How does a binder grip a surface that is both acidic and greasy? Our target, a bacterial acylphosphatase, offers glutamates and aspartates mixed with aliphatic and aromatic side chains. A partner has to cover nonpolar patches without leaving charges stranded away from water.

Here is the target: MSNSFEDVEVKLERARLTLRILGQVQGVGFRFFIRKAVAGLPIDGWVRNEDDGTVSIVAEGPVEELNKLLEAVSEGPDEAEVDDVEVSWTSAFGDFEGFRVKLW

And here is our starting nanobody: QVQLVESGGGLVQAGDSLRLSCAASGRTFSNYLTGWFRQALGKEREFVAVIRWSDGSTYYTDSVKGRFTISRDNAKNTVYLQMNSLKPEDTAVYYCARLLSSWTGLPRDERFYTYWGQGTQVTVSS

Structure prediction before any mutation:
């Protein structure tokens, strides 16, 4: 037996992903698209239309799962034109229960 | 949706130079970071260098500083890695990767990179 070390449990890192999505992204089903993309993933947070025409997302979860969300956001639904995505990664705070679509 | 294709790898002798290319297709955002990672046989993949698309700022791992240069050609949607004074220790599969982020503190951790190429082999004989 060549194992000379005890097994070490690797702790999964969690993060907060804050996104501002620019382009033709309101009125095209973007918020529903995002809710569907995170369904069944261990991602909490919210998505909202902003008064300036952008879509905002704040999401928390394991980094690998948040990358799936980021990939989906960069593509967007068929009717959207995503021109740019502002992306910020920070520590998770644990403030959310589930993922919500904010209606304003 | 973004596809990355590396090229320019090969077999060279210690002291030689090689230039790797990473051509991107698909959507391009101004806040992409494009990086190079490498994986030697039997080792974990490690960060090599990164360049920010918008302003061209760069960062390198210590073992390649002064020998490797990362650069970009915006018109061709291509990032280059110029590798000078190659050593046998540089032998690895080199991967191009892209990260969509405004934050500079993430570029060394491969888990944050969303898009990856399939890699190109660089072999440096002594």
């Amino acid at each position: 037996m060549s194992n000379s070390f005890e097994d070490v449990e690797v702790k999964l890192e969690r993060a907060r992903l804050t996104l501002r999505i620019l382009g033709q992204v309101q009125g095209v089903g973007f918020r529903f698209f995002i809710r569907k993309a995170v369904a069944g993933l261990p991602i909490d947070g919210w998505v909202r239309n902003e008064d300036d025409g952008t879509v905002s997302i704040v999401a928390e979860g394991p980094v690998e799962e948040l990358n799936k969300l980021l990939e989906a956001v960069s593509e967007g639904p068929d009717e959207a034109e995503v021109d740019d995505v502002e992306v910020s990664w920070t520590s998770a705070f644990g403030d959310f229960e589930g993922f919500r679509v904010k209606l304003w | 949706q973004v596809q990355l294709v590396e090229s320019g790898g090969g077999l060279v002798q210690a002291g030689d130079s090689l230039r790797l290319s990473c051509a991107a297709s698909g959507r391009t955002f101004s806040n992409y970071l494009t990086g190079w990672f490498r994986q030697a046989l039997g080792k974990e993949r490690e960060f090599v260098a990164v360049i920010r698309w918008s302003d061209g700022s760069t960062y390198y791992t210590d073992s390649v500083k002064g020998r490797f240069t990362i650069s970009r050609d915006n018109a061709k949607n291509t990032v280059y890695l110029q590798m000078n004074s190659l050593k046998p220790e540089d032998t690895a599969v080199y991967y191009c990767a892209r990260l969509l982020s405004s934050w500079t503190g993430l570029p060394r951790d491969e888990r944050f990179y969303t898009y990856w190429g399939q890699g190109t082999q660089v072999t440096v004989s002594s």

Every structure and outcome we discuss is computed, not measured. Numbering runs sequentially along each chain, without an antibody scheme. The starting nanobody, our current lead, has no reliably predicted binding position.

## Candidate 1

We begin with N31M in CDR1 and R111I in CDR3. Scoring this pair suggests poorer binding. Both replace polar side chains with greasy ones, but neither design docks convincingly, so contacts cannot tell us why.

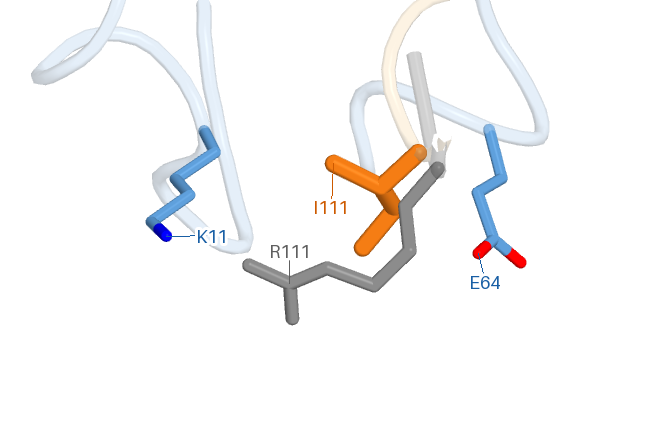
R111I near target K11 and E64, with the old side chain gray, the new one orange and target residues blue. Dashes in these pictures mark polar contacts in a single prediction; some don't hold up in repeat predictions, and the text doesn't count them.

## Candidate 2

With Y59F in CDR2 and P107V in CDR3, predicted engagement intensifies. A credible complex appears: F59 rests against target F5 and D7, and V107 also meets F5. Nonpolar cover for that exposed ring may be the benefit, though we cannot divide the credit. This becomes the current lead.

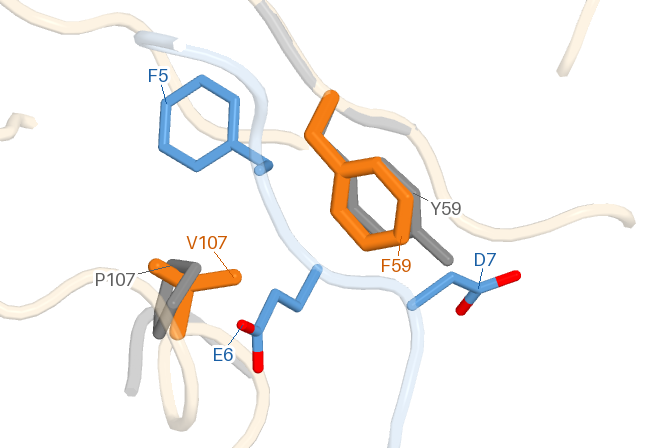
Y59F and P107V beside target F5, E6 and D7.

## Candidate 3

The sequence containing T104P, G105P and F112Y, all in CDR3, is predicted to bind more tightly. Position 104 gives up target F5, while 105 trades glancing contacts for packing against target L12 and W89. Y112 keeps target V63 and W89 but loses L12. Elsewhere, binder S101 replaces L100 against target V87, and binder W103 leaves L12 and W89. The prolines may stiffen the loop usefully, but no substitution is tested alone. We carry all three forward.

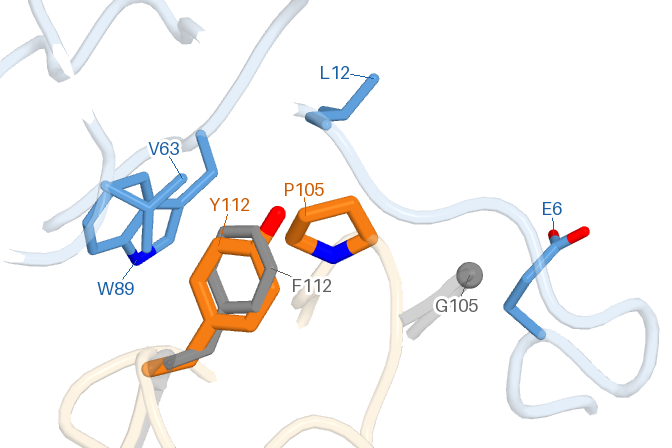
F112Y and G105P with target E6, L12, V63 and W89.

## Candidate 4

Scoring L106K in CDR3 suggests far poorer binding. The leucine lies against target E9 and K11, whereas the lysine forms a salt bridge with target E13. Notice, though, that the binder shifts and its Y113 loses a backbone hydrogen bond to target N67. The new ion pair apparently cannot repay the rearrangement.

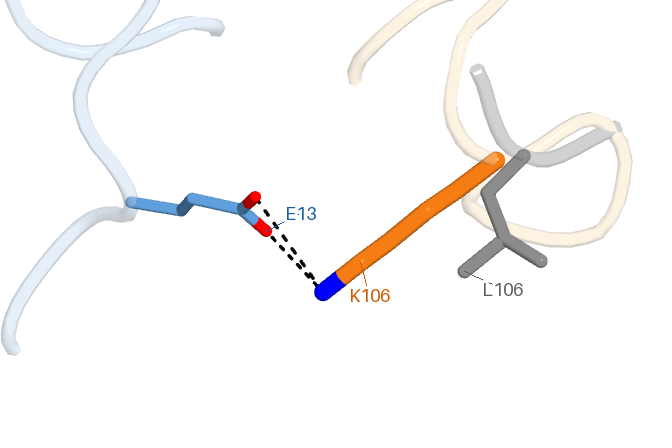
L106K and target E13, with the old binder overlaid on the new pose.

## Candidate 5

With T114P in CDR3, predicted engagement wanes sharply. The threonine hydrogen-bonds to target N67 and leans on E71; the variant has no dependable placement. Proline removes both the hydroxyl and the backbone NH, and may also distort the loop.

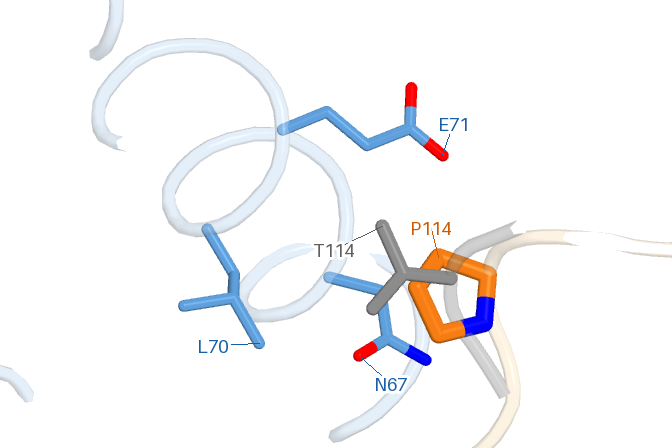
T114P beside target N67, L70 and E71.

## Candidate 6

The sequence containing Y113F in CDR3 is expected to bind more loosely. A backbone hydrogen bond to target N67 dwindles to a graze as the binder shifts. Phenylalanine has the same backbone, so the missing hydroxyl presumably acts indirectly.

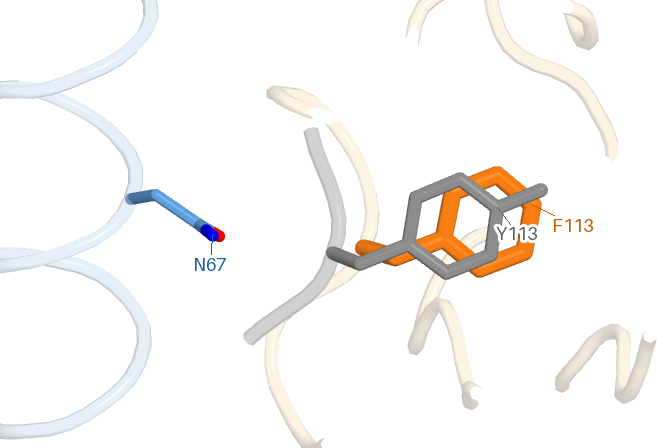
Y113F next to target N67.

## Candidate 7

Scoring R27K with F29L, both in CDR1, suggests poorer binding. Lysine preserves arginine's packing and hydrogen bond to the backbone of target V82. Leucine, however, keeps only D84 of the target's S74, D84 and V85. That makes the lost ring our likelier suspect.

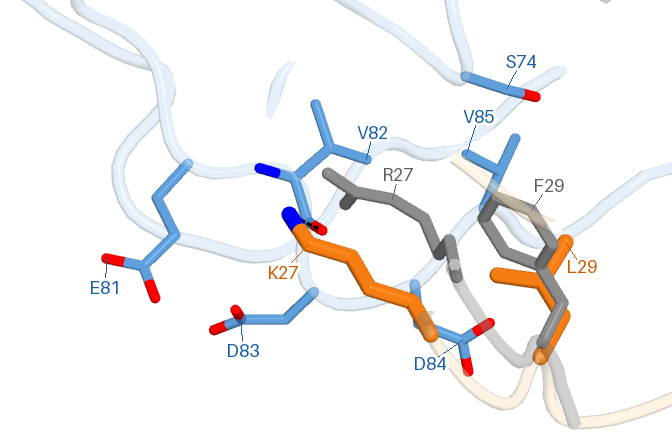
R27K and F29L with target S74 and E81 through V85.

## Candidate 8

With T28G in CDR1 and P105K in CDR3, predicted engagement falls steeply. T28 only brushes target D83, while P105 sits against target L12 and W89. The variant no longer docks reliably. A charge may suit that greasy patch badly, although glycine could also loosen CDR1.

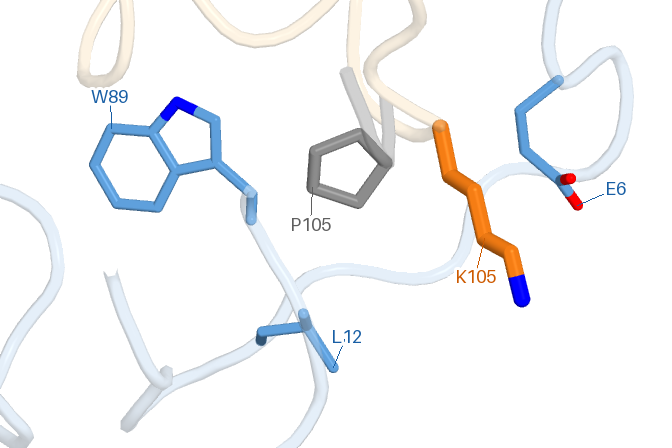
P105K overlaid on the earlier pose, near target E6, L12 and W89.

## Candidate 9

The sequence containing F29H in CDR1, plus L100I and D109N in CDR3, is predicted to bind far more loosely. In the current lead, F29 covers target S74, D84 and V85, L100 meets target L70, and D109 has no lasting contact. The variant's placement is uncertain. A more polar ring or altered branching could each spoil the fit.

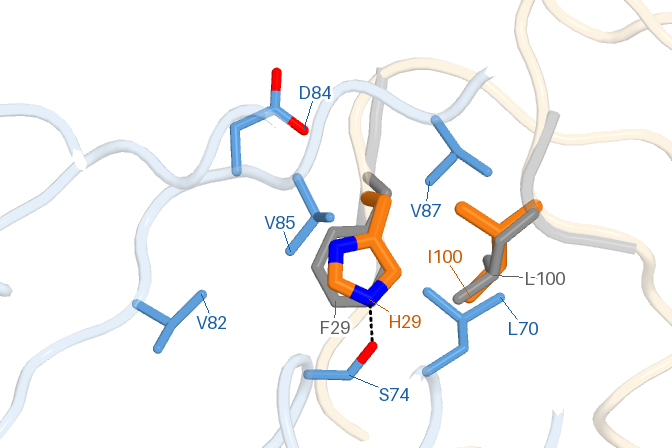
F29H and L100I with target L70, S74, V82, D84, V85 and V87.

## Candidate 10

Scoring F29V, F59L and T114Y, one in each CDR, suggests much poorer binding, and no trustworthy complex emerges. Three contact points change together: the rings against target D84 and F5 become smaller aliphatic groups, and the threonine bonded to target N67 becomes bulky. Any could be responsible.

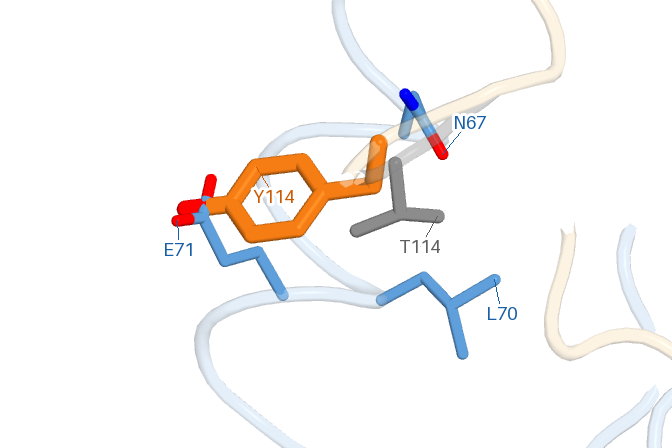
T114Y overlaid on the earlier pose, near target N67, L70 and E71.

## Candidate 11

With F59W in CDR2 and R111N in CDR3, predicted engagement wanes. Tryptophan loses the hold on target F5 and D7. Now consider R111: it makes a salt bridge with target E64, lies along V63 and E64, and hydrogen-bonds to L12's backbone and, through its own backbone, to N67. Short, neutral asparagine merely skims target K11. Both losses plausibly matter.

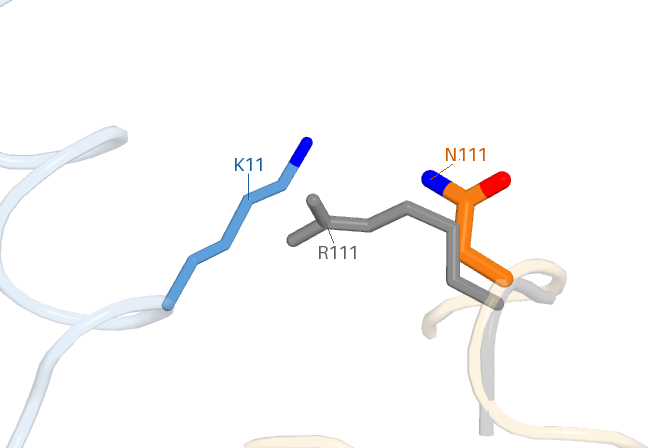
R111N near target K11, with the old binder overlaid on the new pose.

## Candidate 12

The sequence containing L106N in CDR3 is predicted to bind more tightly. Yet packing against target E9 and K11 shrinks to a light touch on E9, so contacts do not explain the gain. Perhaps a small, neutral, polar group suits these charged neighbors better than leucine or lysine. This is now the current lead.

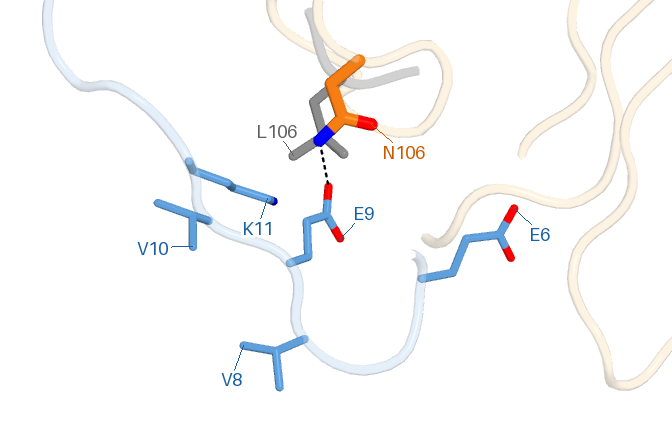
L106N beside target E6 and V8 through K11.

## Candidate 13

Scoring F29W and S30K in CDR1 with Y113D in CDR3 suggests far poorer binding. Docking becomes unreliable, leaving us without F29's packing, S30's two hydrogen bonds to target D84, or Y113's bond to target N67. Crowding in CDR1 or extra negative charge facing an acidic surface could contribute.

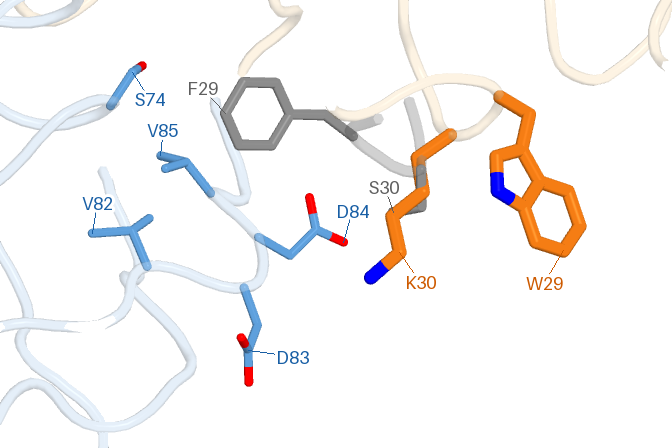
F29W and S30K overlaid on the earlier pose, with target S74 and V82 through V85.

## Candidate 14

With R27P in CDR1, predicted engagement intensifies. Proline surrenders arginine's packing and hydrogen bond at target V82 and makes no stable contact itself. But binder F29 gains target D83, and binder L33 and V50 reach target F5. We can infer that a reshaped loop seats the binder better. The proline joins the current lead.

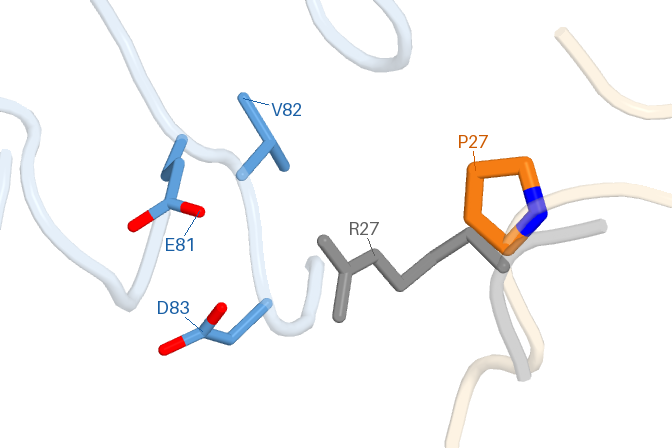
R27P near target E81, V82 and D83.

## Candidate 15

The sequence containing F29V alone is expected to bind far more loosely. The CDR1 phenylalanine spans target S74, V82, D83 and D84; valine only grazes D84 and V85. Binder P105 regains target L12, but binder Y115 loses target E71. Hydrophobicity without reach seems insufficient.

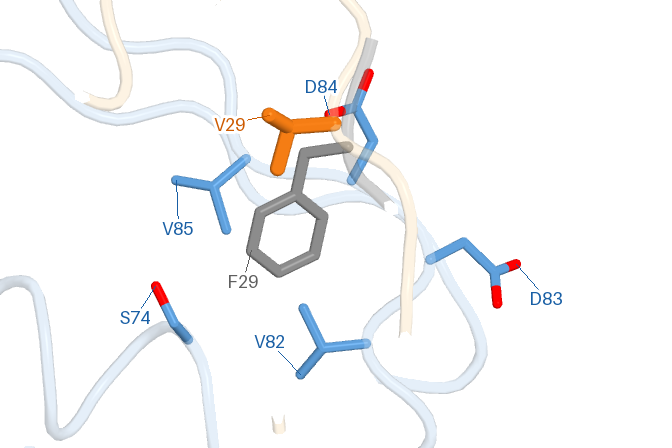
F29V with target S74 and V82 through V85.

## Candidate 16

Scoring F29K suggests far poorer binding. Of the ring's partners, lysine keeps only target D84, and forms no salt bridge. Binder S30 loses its backbone bond to D84, while binder W103 and Y115 stop packing against target N3 and E71, respectively. Shape apparently matters more here than opposite charge.

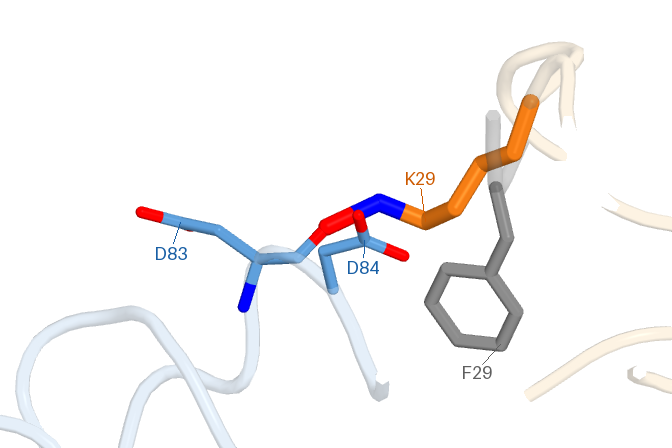
F29K near target D83 and D84, with the old binder overlaid on the new pose.

## What this target wants

Our best design is candidate 14, combining R27P, Y59F, T104P, G105P, L106N, P107V and F112Y. Its interface is confidently modelled, and its predicted binding is far better than at the start.

Here is its sequence: QVQLVESGGGLVQAGDSLRLSCAASGPTFSNYLTGWFRQALGKEREFVAVIRWSDGSTFYTDSVKGRFTISRDNAKNTVYLQMNSLKPEDTAVYYCARLLSSWPPNVRDERYYTYWGQGTQVTVSS

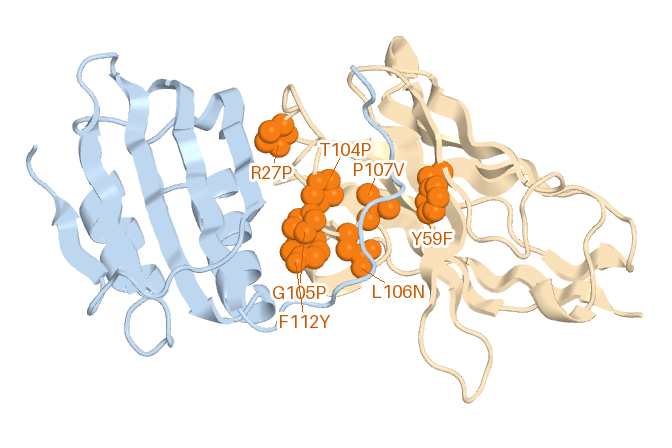
The final complex, with the target pale blue, the binder pale orange and side chains differing from the start as orange spheres.

The predictions favor nonpolar cover for the target's greasy patches. Binder L33, V50, F59 and V107 gather around target F5, joined by R52. Binder P105 and Y112 meet target W89, and L100 meets L70. At binder position 29 they favor phenylalanine, with S30 hydrogen-bonding to target D84 beside it.

They also favor well-placed polar groups: binder R108 and R111 pair with target E9 and E64, while R111, Y113 and T114 hydrogen-bond to target N67. Proline at binder position 27 and asparagine at 106 help despite touching little.

They disfavor removing the ring at 29, removing the hydroxyl at 113, and placing proline at 114. And however acidic this surface looks, lysine at 29 or 106 is predicted to cost dearly: a positive charge seems useful only where it fits.